Side-chain replacements in a nanobody against elongation factor Tu

The surface covered by the nanobody was a group of strands and adjoining loops on Pelagibius elongation factor Tu, where charged side chains lay among aromatic and aliphatic ones. All structures and changes in binding described here were computed, and none was measured.

Target sequence, possibly a single domain: MPQPTPDIEAEIRFLPTEEGGKNIPCRSGYFPNHDFGLPGSLNDARHSFPDVEEVRPGDTVRSEMTFLAPELQRGRLYEGFDFTVQEGNWIVGYGRVTKVLNPDLLQPVG

Starting binder: QVQLQESGGGLVQAGGSLRLSCAASGSISGIDLMGWYRQAPGKEREQVAGINKGGDTRYADSVKGRFTISRDNDTVYLQMNSLKPEDTAVYYCAARVFLGRRNLWPTMYWGQGTQVTVSS

In silico complex, binder last:
Amino acid sequence: MPQPTPDIEAEIRFLPTEEGGKNIPCRSGYFPNHDFGLPGSLNDARHSFPDVEEVRPGDTVRSEMTFLAPELQRGRLYEGFDFTVQEGNWIVGYGRVTKVLNPDLLQPVG
Amino acid sequence: QVQLQESGGGLVQAGGSLRLSCAASGSISGIDLMGWYRQAPGKEREQVAGINKGGDTRYADSVKGRFTISRDNDTVYLQMNSLKPEDTAVYYCAARVFLGRRNLWPTMYWGQGTQVTVSS
């Protein structure tokens, strides 16, 4: 089955467990929440980690992300956009957009 | 810049209780997580308990059911019940600051630590 085309590429810094991060590793298919700065709104997105089979707490990795509801980010994203990675409301990592692959999400260059 | 002041450590017999307190001051509006960590001699520092802005809590498996973290404004508490000699450690309060801005990565702030000693 073809995989969905990702919406963005990002660098993700997963916090070490000792800094309140995840207790266990994760793999491609990981589907947490994210805070992209919309008040009261978290966005689910599926991660693919093309460079590694396993991501451990404390790792920094490249991720290709596919939003559950990409329309929430329409026209808002750009290279360098910072966001959180969360399990519910518990922040486990931080991300920075490195590429906006879905052009509908790209903030117009002004 | 967050300053953390711990109190409540001491010597207690096994089965006893202690309550640790940690008051945060300074630039506290960005704190997204406060918690307690501990380090025993010859071991690595481990997370004991955490509480976020929303009041969600997480605990190490070794303390579940015995320790309770709570928060009142800018002060967090760790109620430690049914203490065991293996709980002997220096306990550190910690605060994590996240502002959500590109050039402001999360920072951990630490207290100086308070000794908890549990005698058999």

Numbering ran sequentially along each chain and followed no antibody scheme. Every replacement was made in the binder, and each mutant was compared with the working design, the best one up to that point.

The predicted effect of Arg96→Ser in CDR3 was much weaker binding. The arginine had rested against target Leu15 and hydrogen-bonded to the backbone of target Glu19 and Ile91. Serine was probably too short to bridge them, and the mutant could not be placed reliably on the target.

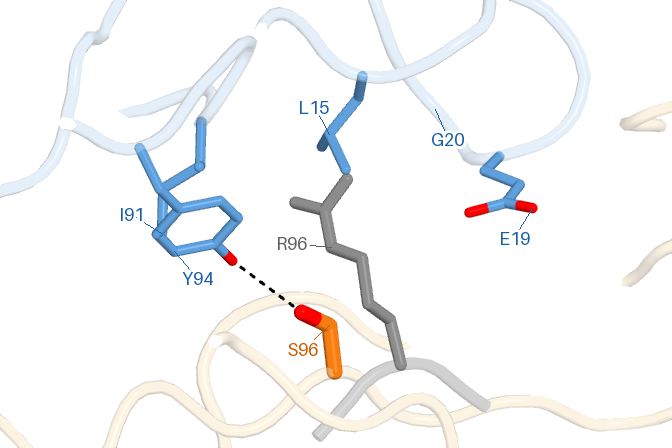
Arg96→Ser near target Leu15, Glu19 and Ile91, with the old side chain gray, the new one orange and target residues blue. In every panel, a dashed line is a polar contact in that particular model; the description keeps to bonds found in a majority of the models.

Swapping in Arg58→Tyr in CDR2 was predicted to leave a far weaker binder. The arginine had formed a salt bridge with target Glu87 and lain against target Trp90. The mutant's position was uncertain, but a neutral ring could not have kept the charge pairing.

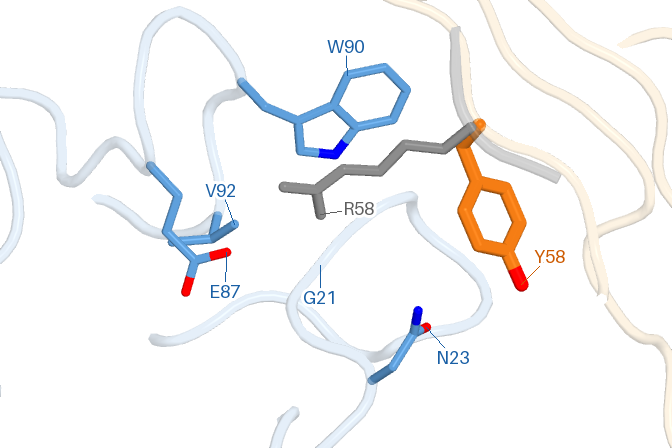
Arg58→Tyr, laid onto the earlier pose, near target Glu87 and Trp90.

Taken on its own, Gly50→Thr in CDR2 appeared to disfavor predicted binding. The glycine had only grazed target Trp90, and the mutant had no dependable binding geometry. A branched side chain may have crowded that ring.

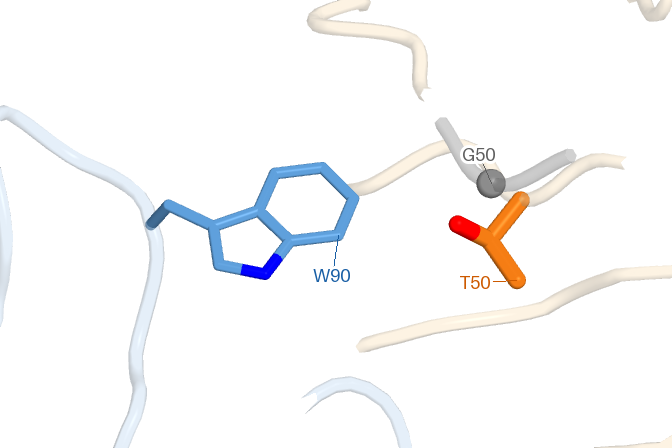
Gly50→Thr beside target Trp90.

The expected effect of Arg101→Gly in CDR3 was weaker binding. The arginine's marginal contact with target Asp82 explained little, and the mutant's placement was unresolved. Lost charge attraction or a looser loop may have contributed.

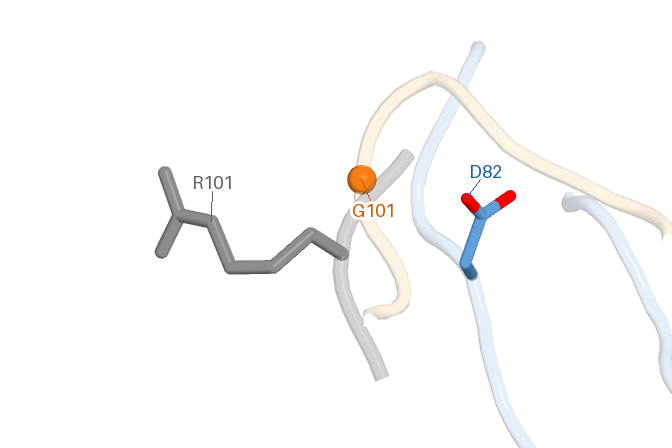
Arg101→Gly beside target Asp82.

Introducing Arg58→Leu was predicted to give a much weaker binder, with no reliable placement. Like tyrosine, leucine offered a nonpolar surface for target Trp90 but no charge for target Glu87, suggesting that the salt bridge mattered.

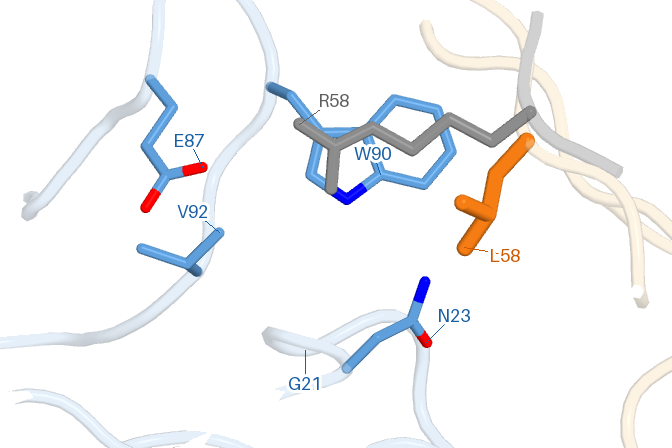
Arg58→Leu near target Glu87 and Trp90.

By itself, Trp105→Ser in CDR3 appeared to favor modelled binding. The tryptophan had leaned on target Arg13, whereas the serine hydrogen-bonded to it. Binder Leu33 also gained contact with target Gly20, binder Arg101 met target Asp35, and binder Tyr37 bonded to the backbone of target Thr17. Removing the bulky ring may have let the binder settle more closely. This mutant became the working design.

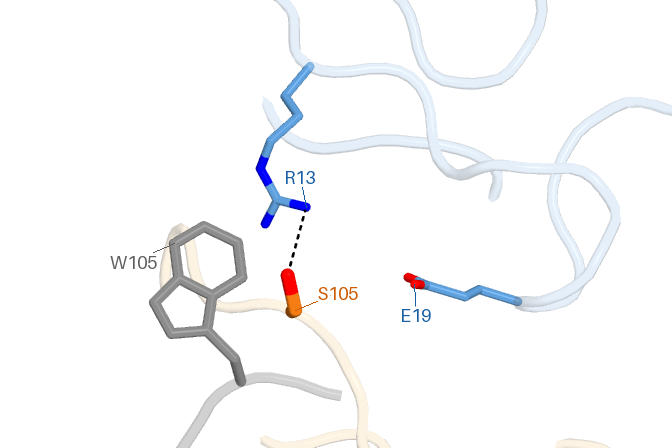
Trp105→Ser near target Arg13 and Glu19, with the old binder laid onto the new pose.

The modelled result of Leu33→His in CDR1 was far weaker binding. The leucine had nestled against target Gly20 and Trp90, and the mutant could not be positioned with confidence. A flat, polar ring presumably suited that spot less well than an aliphatic chain.

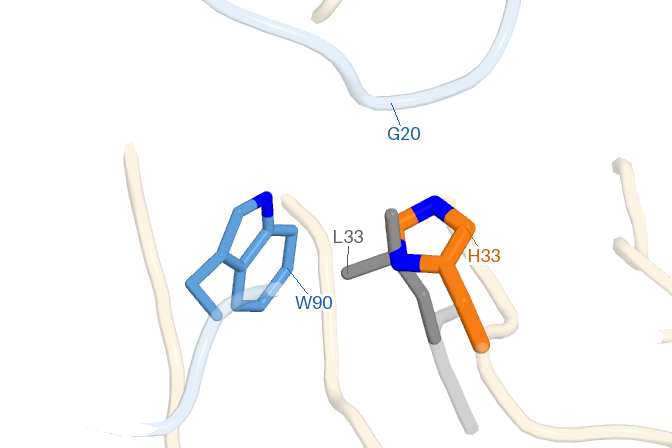
Leu33→His near target Gly20 and Trp90.

Swapping in Leu104→Tyr in CDR3 was predicted to make a stronger binder. The leucine had contributed a backbone hydrogen bond to target Arg13. Tyrosine kept it, lay against target Arg13 and Tyr94, and hydrogen-bonded to target Glu11, while binder Pro106 gained contact with Tyr94. These additions apparently outweighed the loss of binder Arg101's contact with target Thr84 and binder Asn103's bond to target Arg13. The replacement was carried forward.

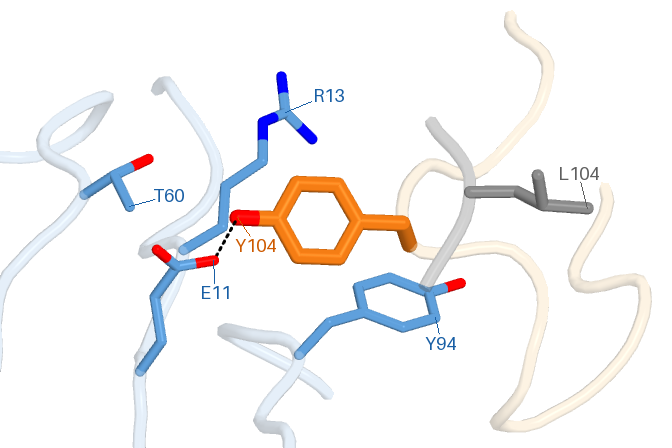
Leu104→Tyr among target Glu11, Arg13 and Tyr94.

Considered alone, Pro106→Val in CDR3 appeared to strengthen computed binding. Valine preserved the proline's contacts with target Leu15 and Tyr94 and also reached target Glu19. The backbone of binder Ser105 gained a hydrogen bond to Tyr94, perhaps because the proline ring no longer constrained the loop. This replacement also joined the working design.

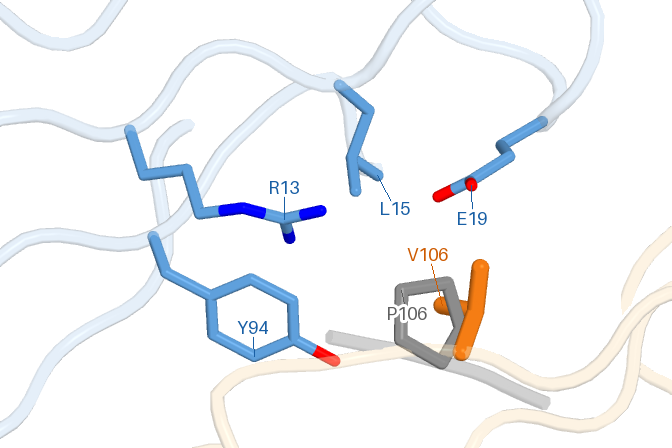
Pro106→Val among target Leu15, Glu19 and Tyr94.

The predicted effect of Asp56→Glu in CDR2 was neither stronger nor weaker binding. Aspartate had just brushed target Asn89 and Trp90, while the longer glutamate hydrogen-bonded to their backbone and rested on Asn89. The cost of ordering and dehydrating it may have offset those gains, and it was not adopted.

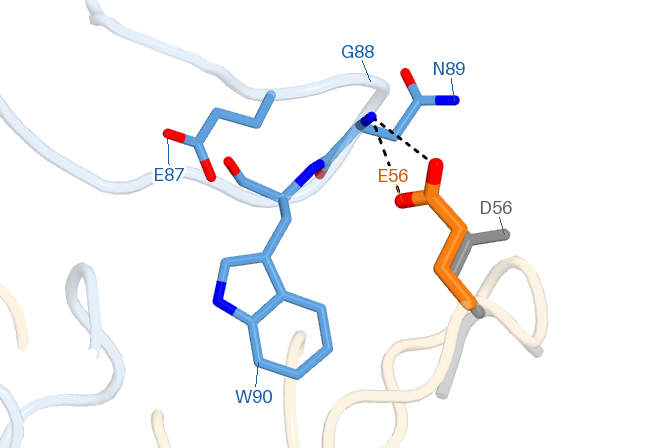
Asp56→Glu beside target Asn89 and Trp90.

Introducing Phe98→Trp in CDR3 was expected to leave a weaker binder. Both rings sat against target Thr84, Ile91 and Tyr94, and tryptophan added a hydrogen bond to Tyr94. The contacts did not explain the decline, although the larger ring may have fitted with some strain.

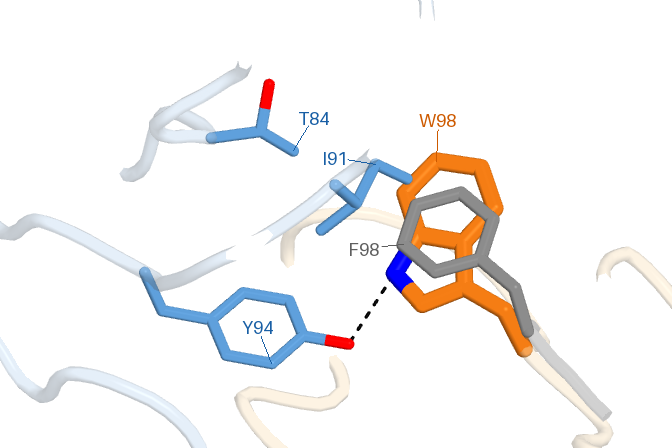
Phe98→Trp among target Thr84, Ile91 and Tyr94.

On its own, Asn103→Gly in CDR3 appeared to disfavor predicted binding strongly. Neither residue touched the target consistently. However, binder Arg101 lost contact with target Phe36 and Gly37, and binder Tyr104 lost its bond to the backbone of target Glu11. The asparagine may therefore have helped shape the loop.

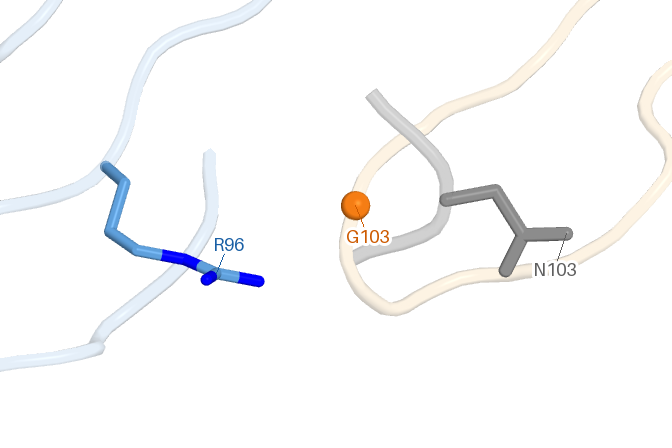
Asn103→Gly near target Arg96, with the old binder laid onto the new pose.

The computed effect of Arg102→Gly in CDR3 was much weaker binding. Arginine had skimmed target Asp82, and glycine was similarly peripheral to target Asp82 and Arg96. Elsewhere, binder Leu33 parted from target Gly20, and binder Tyr104 lost its backbone bond to target Arg13. Glycine's flexibility plausibly unsettled the loop.

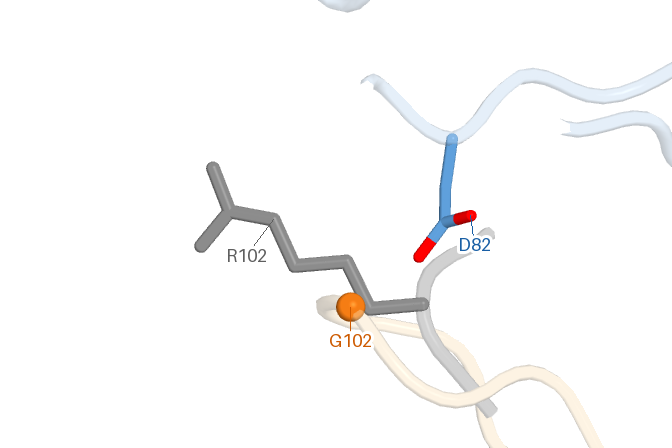
Arg102→Gly beside target Asp82.

Swapping in Arg96→Ile was predicted to leave a far weaker binder. In the working design, the arginine hydrogen-bonded to the backbone of target Glu19, Gly20 and Ile91. The mutant had no trustworthy placement. Together with the serine result, this suggested a need for both reach and hydrogen-bond donors.

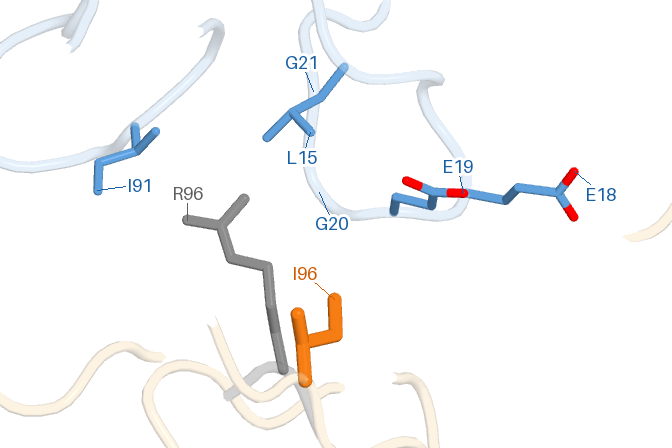
Arg96→Ile near target Glu19, Gly20 and Ile91.

Taken alone, Gly54→Ala in CDR2 appeared to be binding-neutral in the model. Glycine had made no lasting contact, and the added methyl only grazed target Asn89, as expected at the rim of an interface. The working design kept glycine.

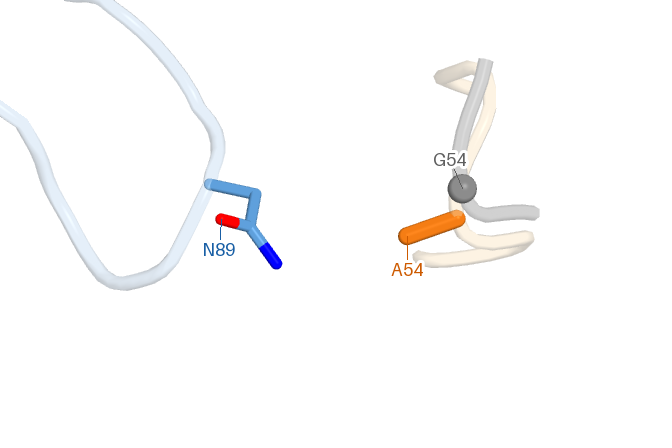
Gly54→Ala beside target Asn89.

The expected effect of Arg102→His was little change in binding. Histidine turned a glancing contact with target Asp82 into a close, hydrogen-bonded one. Binder Tyr104 gained a bond to the backbone of target Arg96, but binder Val106 lost contact with target Tyr94. Set beside the glycine result, this suggested that having a side chain here mattered more than having arginine. The replacement was not kept.

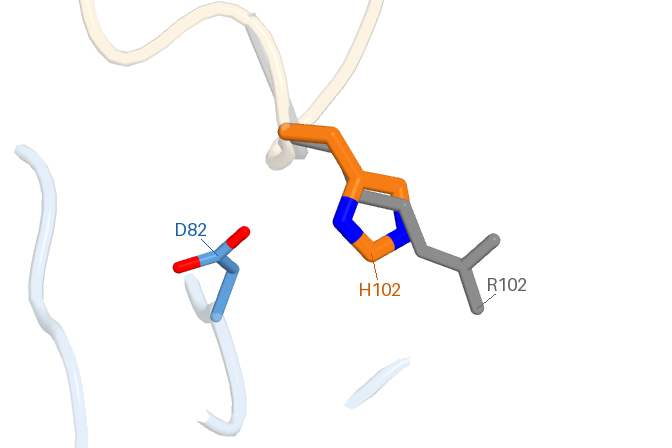
Arg102→His beside target Asp82.

Introducing Asp32→Asn in CDR1 was predicted to give a much weaker binder. Both residues made only slight contact with target Ile91, so the local contacts offered no explanation. Binder Leu33 lost contact with target Gly20, binder Tyr37 lost its bond to the backbone of target Thr17, and binder Gln47 lost its bond to target Asn23. The negative charge may have helped organize the binder's own loops.

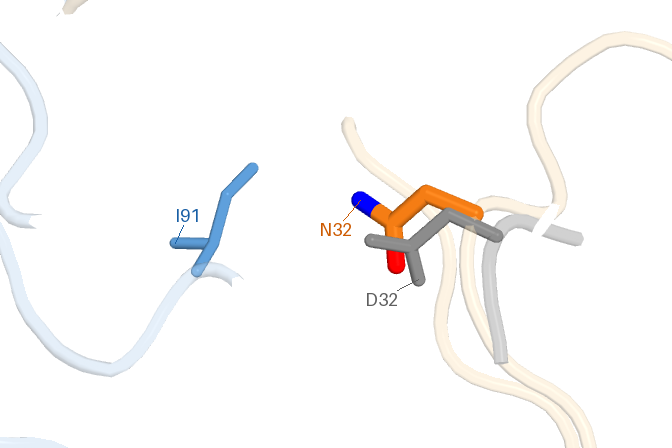
Asp32→Asn beside target Ile91.

The best design overall combined Trp105→Ser, Leu104→Tyr and Pro106→Val. It was predicted to bind far better than the starting design, with a confidently modelled interface.

Final binder: QVQLQESGGGLVQAGGSLRLSCAASGSISGIDLMGWYRQAPGKEREQVAGINKGGDTRYADSVKGRFTISRDNDTVYLQMNSLKPEDTAVYYCAARVFLGRRNYSVTMYWGQGTQVTVSS

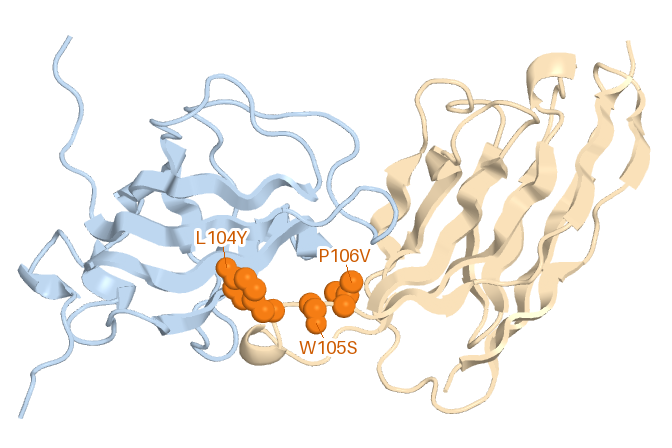
The final complex, with the target pale blue, the binder pale orange and side chains that differ from the start as orange spheres.

The predictions favored a binder anchored by Arg96, donating hydrogen bonds to the target backbone at Glu19, Gly20 and Ile91, and by Arg58, pairing with target Glu87. Around target Trp90, they preferred aliphatic leucine at binder position 33 and glycine at 50. The target surface around Arg13, Leu15 and Tyr94 was best met by a hydrogen-bonding aromatic ring at binder position 104, a small polar residue at 105 and a branched nonpolar one at 106, with phenylalanine at 98. Binder Tyr37, Gln47, Asn52 and Met108 also contacted the target but were not varied.

The predictions argued against neutral replacements at binder positions 32, 58 and 96, tryptophan at 98 or 105, and glycine at 101 to 103. Modest changes at 54 and 56 were tolerated without benefit. An added hydrogen bond did not ensure better predicted binding, and residues with little target contact could still be costly to replace.